The starting design was a 94-residue helical minibinder, modelled against an excisionase from Actinomycetota, whose sequence here may represent just one domain.

Target: MNNNQDNGKFLTVAEVAEMMRVSKMTVYRLVHSGELPAVRVGRSFRVHESAISAYLNSSTYAAG

Starting binder: SMTLEEVYEKYKKLIREALEDAEENGTGEEEQDDFVSVLWFFIREAEEAEGFTKGSYAELKERILALLEEKEDGLKNLEEYKKQLEKVMEMAEQ

The two are predicted to dock like this:
């Protein structure tokens, strides 16, 4: 049932950091700046997998 | 929108609750992540608050440090929490 719509998972900060290969503190900064959209859950937040993909795609702008 | 003092009073309670949870349940990765998350929520709301200036980052740091010092006898890994606070404030001000 994963057909690339919005069926992906919401990830913890630790999972996002691992996936993006950055520190957790970098993830917090990206969420804080609004560059990485997140939803607040209690005292923490979650990031949808699609937000990570979108961020990474936008970050490769004009590198060629 | 809230004043900076109102934001501080709100987050003073939330930070204390996170620290009390860490005292009770241990200072593992989950408890430290909760603390760091609450710090970032606090900073975000403070930056949007009435009265916030660039000088406010130092004041926020000192106020949070005072809350950590309240836990000097009870919180295992207090020095790690202080390091996290320093790192968060350093990154936020950039």
């Amino acid at each position: 049932m994963n057909n690339n719509q919005d069926n992906g998972k919401f990830l913890t900060v630790a999972e996002v950091a691992e996936m993006m290969r950055v520190s957790k503190m970098t993830v917090y900064r990206l969420v804080h700046s609004g560059e990485l959209p997140a939803v607040r859950v209690g005292r923490s937040f979650r990031v949808h997998e699609s937000a990570i993909s979108a961020y990474l795609n936008s970050s490769t702008y004009a590198a060629g | 929108s809230m004043t900076l003092e109102e934001v501080y009073e709100k987050y003073k309670k939330l930070i204390r609750e996170a620290l009390e949870d860490a005292e009770e349940n241990g200072t593992g990765e989950e408890e430290q992540d909760d603390f760091v998350s609450v710090l970032w929520f606090f900073i975000r709301e403070a930056e949007e608050a009435e009265g916030f200036t660039k000088g406010s980052y130092a004041e926020l740091k000192e106020r949070i440090l005072a809350l950590l010092e309240e836990k000097e006898d009870g919180l295992k890994n207090l020095e790690e929490y202080k390091k996290q606070l320093e790192k968060v404030m350093e990154m936020a001000e950039q």

All structures and binding outcomes here came from prediction, and none from measurement.

The binder's second helix lay across two neighbouring target surfaces: a helical face bearing K24, M25, Y28, R29 and H32, and a strand-and-loop stretch running from R40 to F45. Binder V36, W40 and F41 formed a nonpolar centre, flanked by acidic residues paired with the target's lysine and arginines. Helix 1 of the binder reached target R40 and R43, while helix 4 covered target M25.

## Trial 1: R44→Y

Predicted binding deteriorated after R44→Y. The arginine, on helix 2, had only grazed target V31 and H32, and the tyrosine variant could not be placed reliably. So little contact does not explain the loss, although a rigid ring may have been hard to accommodate.

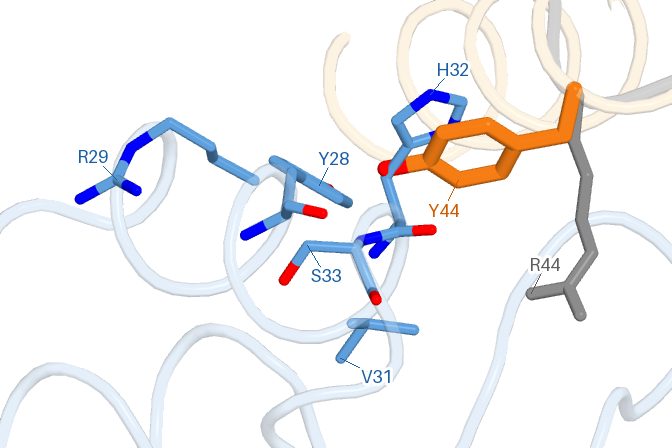
R44→Y is laid onto the parent's pose near target V31 and H32, with the old side chain gray, the new one orange and target residues blue. Only one of the repeated predictions is pictured each time, with dashes for its possible hydrogen bonds; the discussion ignores those that don't recur across predictions.

## Trial 2: F41→Y

The F41→Y variant looked neither better nor worse than the parent in the prediction. The phenylalanine had rested against target R40, R43, S44 and F45. Tyrosine stayed against R40 and F45 and hydrogen-bonded to the S44 backbone, but binder E45 lost its salt bridge to target R40. The changes may have offset each other, and the parent was retained.

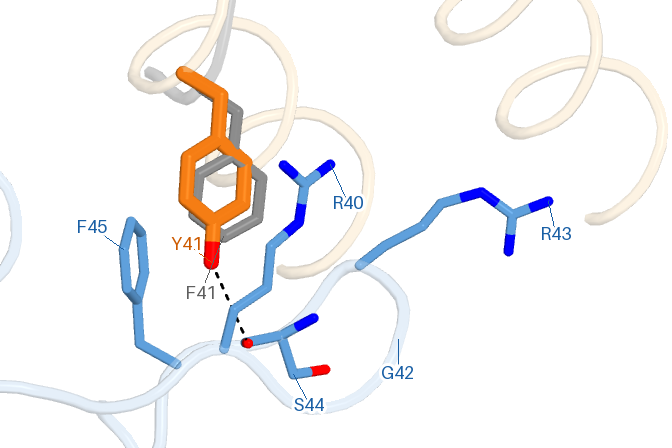
F41→Y is shown beside target R40, R43, S44 and F45.

## Trial 3: S37→Y

Checked in silico, S37→Y looked like a downgrade. The serine sat midway along helix 2 against target S44, and with tyrosine there was no dependable model of the complex. The helix probably approached the target too closely here to admit a large ring.

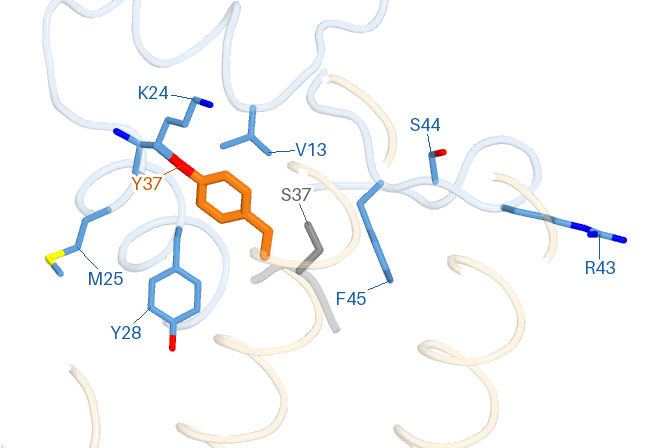
S37→Y is shown among target Y28, R43, S44 and F45.

## Trial 4: V36→M

When V36→M was introduced into the parent, computed binding was essentially unchanged. Methionine lay against target M25 and Y28, just as valine had. This nonpolar patch appeared to tolerate a longer, flexible side chain from helix 2 without rewarding it, and valine stayed.

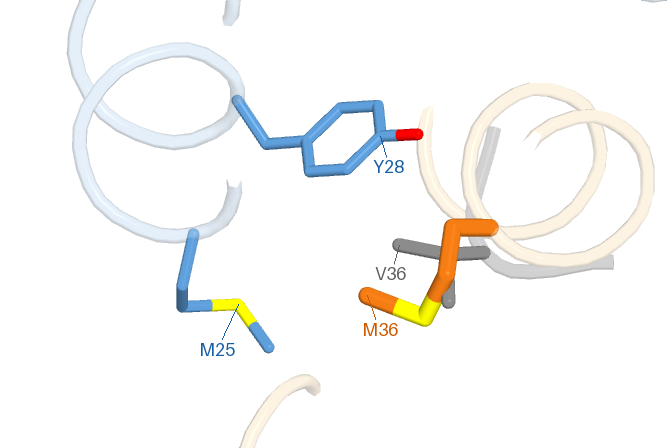
V36→M is shown against target M25 and Y28.

## Trial 5: A18→Y

With A18→Y in the binder, predicted affinity fell. The alanine on helix 1 had touched target R43, which also paired with binder D21 and D34. The variant's position on the target was uncertain, but a tyrosine could plausibly have crowded the arginine away from those partners.

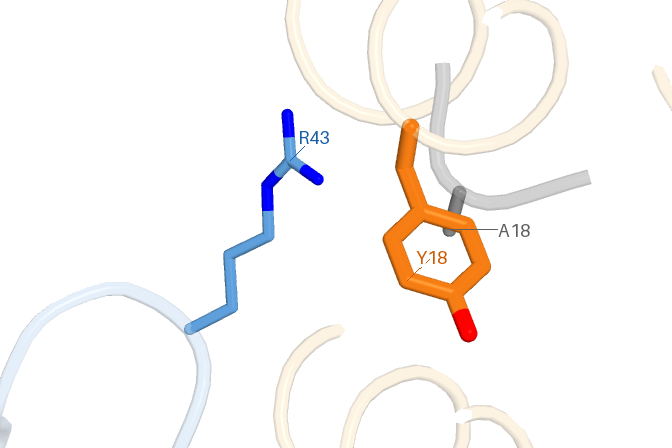
A18→Y is shown next to target R43.

## Trial 6: M91→S

Modelled binding remained comparable after M91→S. Serine still contacted target M25 and R29 from helix 4, although binder K87 lost touch with M25. The methionine's bulk therefore seemed dispensable, but the substitution brought no gain and was not kept.

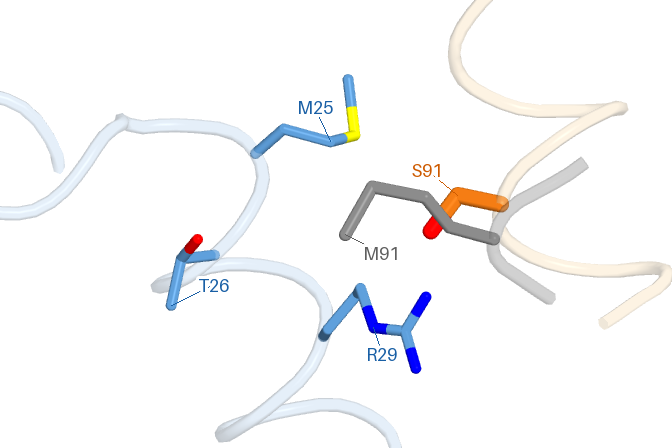
M91→S is shown near target M25, T26 and R29.

## Trial 7: E29→Q

The E29→Q variant was predicted to bind about as well as the parent. A salt bridge from helix 2 to target K24 dwindled to a glancing contact, while packing appeared between binder D34 and target R43, and between binder W40 and target F45. Either these compensated or the bridge mattered little, since binder D33 also paired with that lysine. The parent stood.

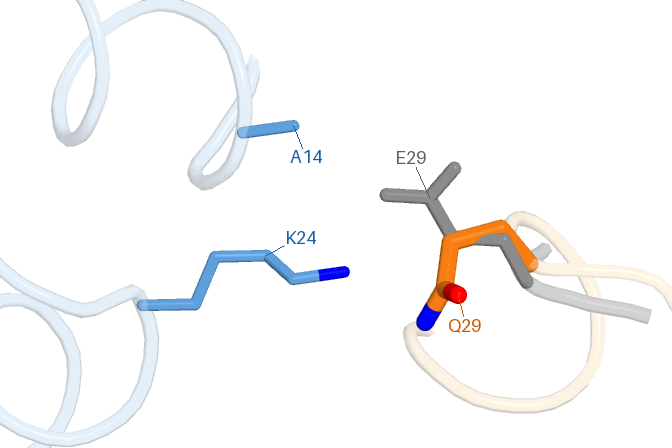
E29→Q is shown with target A14 and K24.

## Trial 8: Y11→V

In the calculation, Y11→V came out as a step down. The tyrosine had reached from helix 1 to hydrogen-bond with target R40, and no convincing bound arrangement emerged with valine. Having neither the length nor the hydroxyl, valine presumably gave up that bond, and it may also have supported the helix less well.

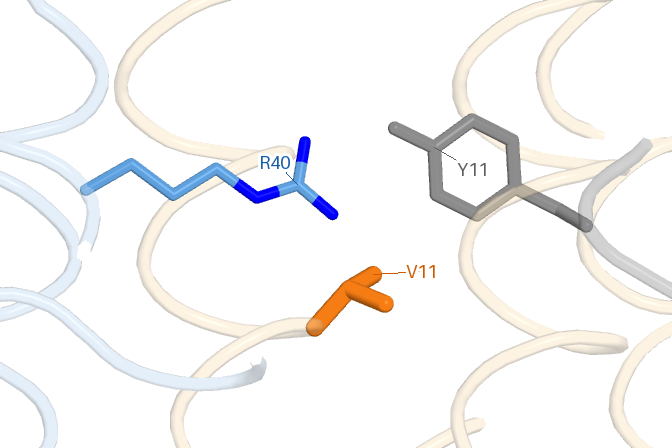
Y11→V is overlaid on the parent's pose beside target R40.

## Trial 9: D33→F

Introducing D33→F weakened predicted binding. The aspartate on helix 2 had lain against target K24, formed a salt bridge with it, and hydrogen-bonded through its own backbone to target Y28. The variant had no trustworthy placement. Exchanging a compact acid for a bulky ring beside a lysine likely spoiled both charge pairing and fit.

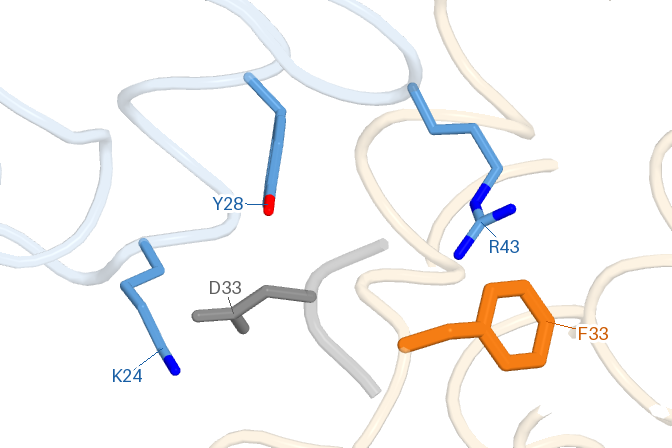
D33→F is superimposed on the parent's pose near target K24, Y28 and R43.

## Trial 10: K87→H

Computed affinity held with K87→H in the binder. Histidine leaned on target M25 from helix 4 as lysine had, suggesting that this contact did not specifically require lysine. The salt bridge between binder E45 and target R40 disappeared without evident cost, and the substitution was not carried forward.

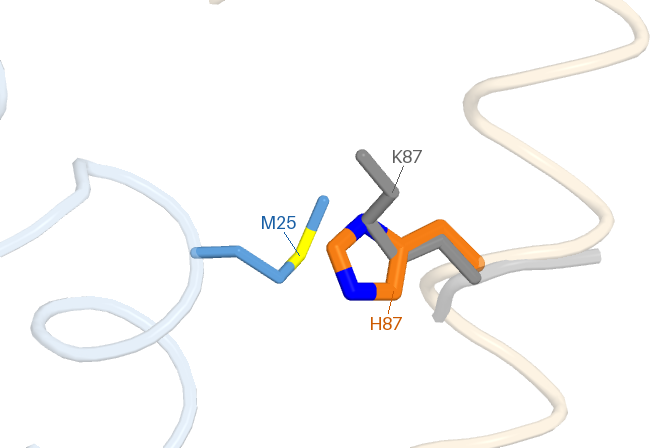
K87→H is shown against target M25.

## Trial 11: V36→G

After V36→G, modelled binding deteriorated. Glycine left no side chain to cover target M25 and Y28, and the complex was no longer well defined. Since methionine had been tolerated, the position seemed to need some nonpolar bulk, though glycine may also have loosened helix 2.

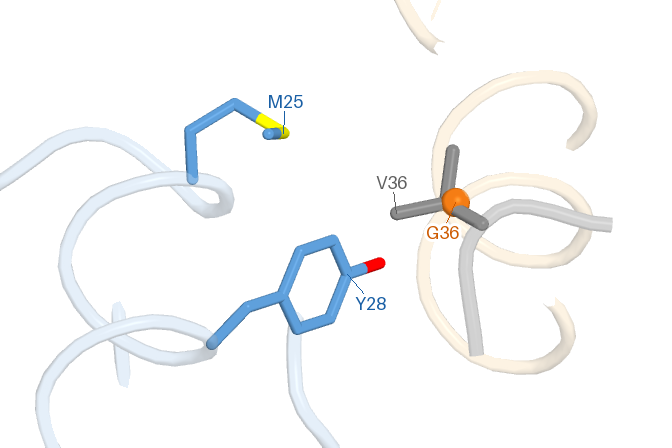
V36→G is shown beside target M25 and Y28.

## Trial 12: W40→H

The W40→H variant looked like a worse binder than the parent in the prediction. Tryptophan had spanned target Y28, R29 and H32 from helix 2, whereas the histidine variant settled into no reliable position. A smaller, more polar ring probably could not cover so broad a surface.

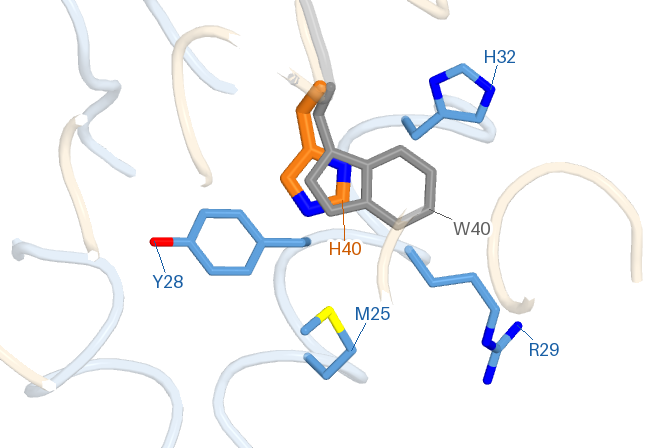
W40→H is laid onto the parent's pose among target M25, Y28, R29 and H32.

## Trial 13: F41→E

Checked in silico, F41→E looked like a wash. That result carried some doubt, because the variant could not be positioned with confidence. An acid near target R40 and R43 might have made up for lost aromatic packing, but there were no dependable contacts to confirm it. Phenylalanine remained in the parent.

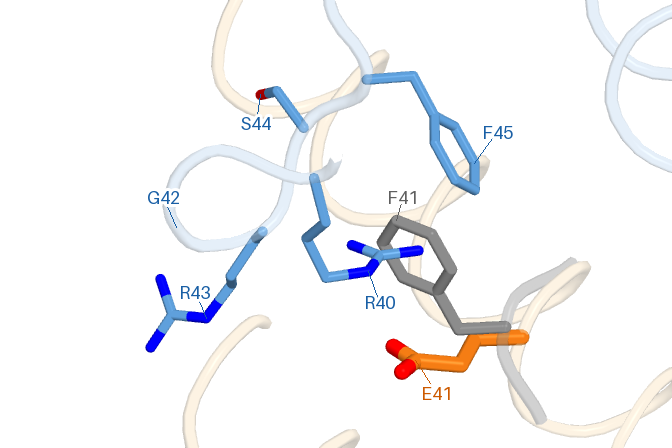
F41→E is shown near target R40, R43, S44 and F45.

## Trial 14: F41→Q

When F41→Q was introduced, predicted binding improved. Glutamine preserved the packing against target R40 and F45 and added hydrogen bonds to R40 and the R43 backbone. Binder S37 also gained a bond to that backbone and contact with target Y28. An amide, able to both donate and accept hydrogen bonds, seemed to suit this polar stretch better than a ring or an acid. This variant became the parent.

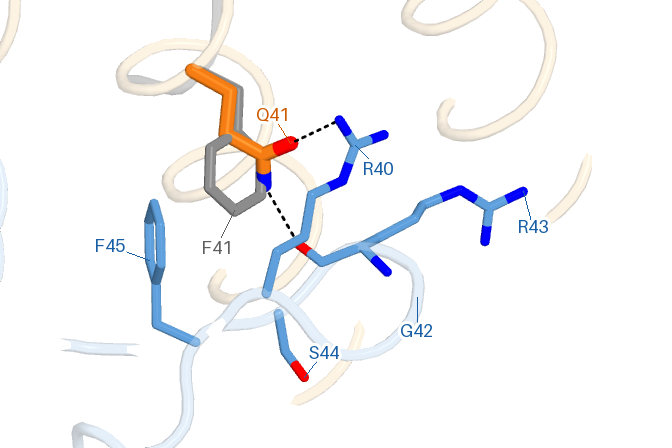
F41→Q is shown alongside target R40, G42, R43 and F45.

## Trial 15: S37→D

With S37→D in the new parent, computed affinity fell. Serine had contacted target Y28 and F45 and bonded to the R43 backbone; aspartate bonded instead to Y28 and the F45 backbone. Binder A18 lost contact with target R43, as did binder V36 with target M25. The new hydrogen bonds apparently came at the expense of the surrounding fit.

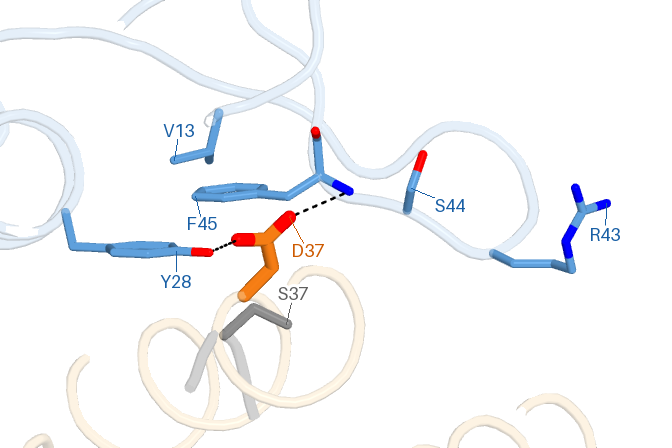
S37→D is shown among target Y28, R43, S44 and F45.

## Trial 16: E29→W

Predicted binding remained comparable after E29→W. Tryptophan gave up the salt bridge to target K24 and found no lasting partner, while binder A18 lost contact with target R43. Together with the earlier glutamine result, this suggested that binder position 29 contributed little. The substitution was not kept.

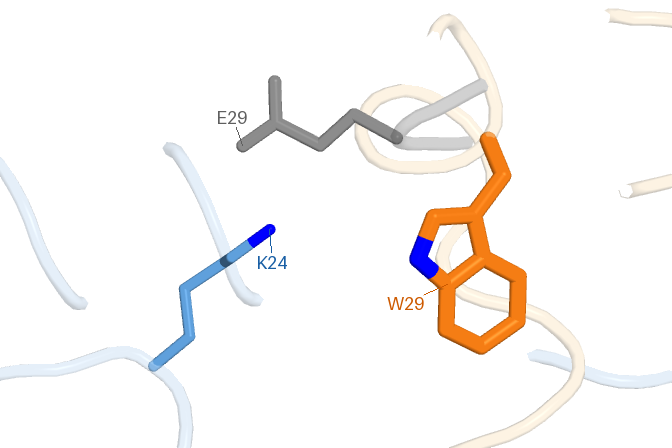
E29→W is shown with target K24.

## Trial 17: E45→D

The E45→D variant was predicted to be a better binder than the parent. In this parent the glutamate on helix 2 had no persistent target contact, and aspartate only brushed target R40. A shorter acid might have held its charge more favorably near the arginine, but the contacts did not really explain the gain. D45 was carried forward alongside Q41.

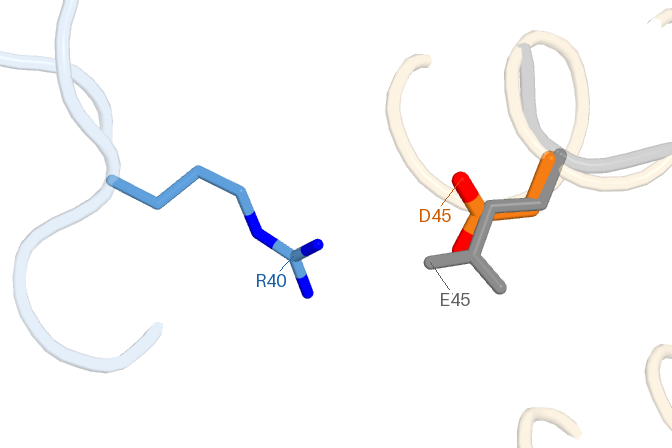
E45→D is shown near target R40.

## Trial 18: D34→E

In the calculation, D34→E looked like a downgrade. The aspartate on helix 2 was by now simply resting against target R43. Glutamate formed a salt bridge there, and binder R44 gained a hydrogen bond to the backbone of target V31. These apparent gains left the loss unexplained, although the longer side chain may have been costlier to hold in place.

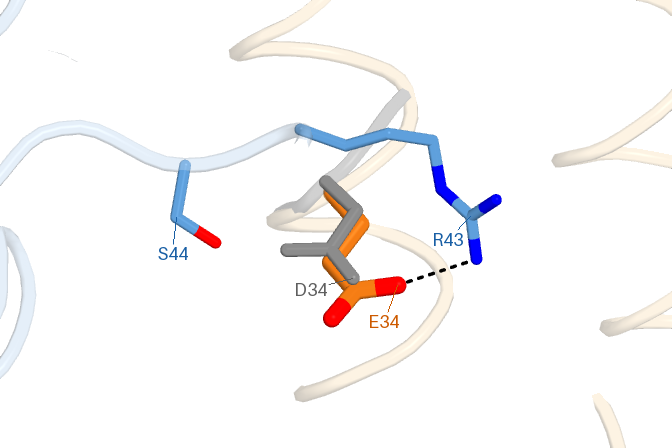
D34→E is shown beside target R43 and S44.

## Trial 19: R44→Q

Introducing R44→Q improved modelled binding. Arginine had lain against target H32 and bonded to its backbone, whereas glutamine hydrogen-bonded to target R40. Binder W40 gained contact with target F45, while binder A18, S37 and I43 lost their packing with target R43, F45 and H32, respectively. Removing a positive charge near a basic surface may have helped, but tyrosine had also removed it in the starting design and fared worse, so the flexible amide probably mattered too. The substitution was kept.

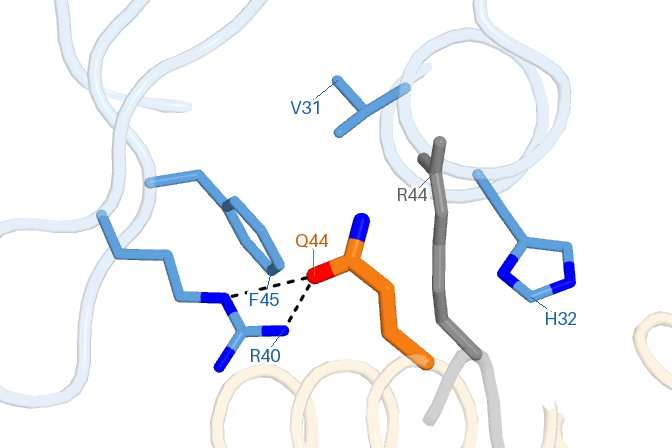
R44→Q is shown with target V31, H32, R40 and F45.

## The final design

The best design combined F41→Q, E45→D and R44→Q, all on helix 2. It was predicted to bind far better than the starting design, and its interface was modelled with confidence.

Final binder: SMTLEEVYEKYKKLIREALEDAEENGTGEEEQDDFVSVLWQFIQDAEEAEGFTKGSYAELKERILALLEEKEDGLKNLEEYKKQLEKVMEMAEQ

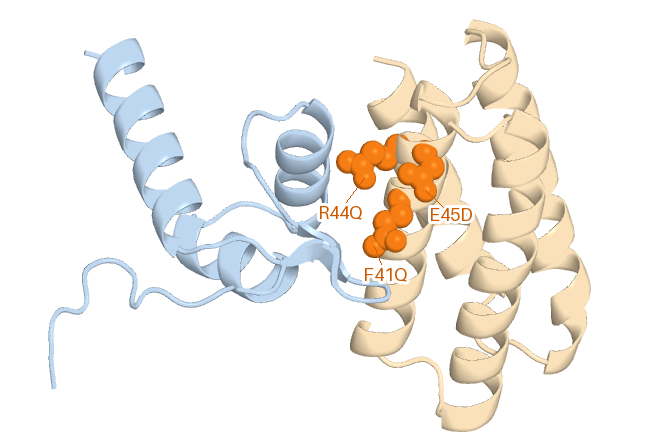
The whole final complex is shown with the target pale blue, the binder pale orange, and the substituted binder side chains Q41, Q44 and D45 as orange spheres.

## What this target wants from a binder

Around target R40, the predictions favored amides and a short acid. Binder Q41 lay against the arginine while bonding to the target R43 backbone, binder Y11 and Q44 supplied hydrogen bonds, and binder D45 formed a salt bridge in the final model. Binder K10 left a like charge nearby, whose effect was untested.

On the target's helical face, they favored nonpolar cover: a broad aromatic at binder position 40, with W40 ultimately spanning target M25, Y28, H32 and F45, and valine or methionine at binder position 36. They also preferred aspartates at binder positions 33 and 34, facing target K24 and R43, and small neutral residues at binder positions 18 and 37. Binder positions 29, 87 and 91 tolerated the substitutions tried.

The predictions argued against large rings at binder positions 18, 33, 37 and 44, and against shrinking Y11, V36 or W40. They also gave no reason to add polar contacts for their own sake, since S37→D and D34→E each made new ones and still lowered predicted affinity.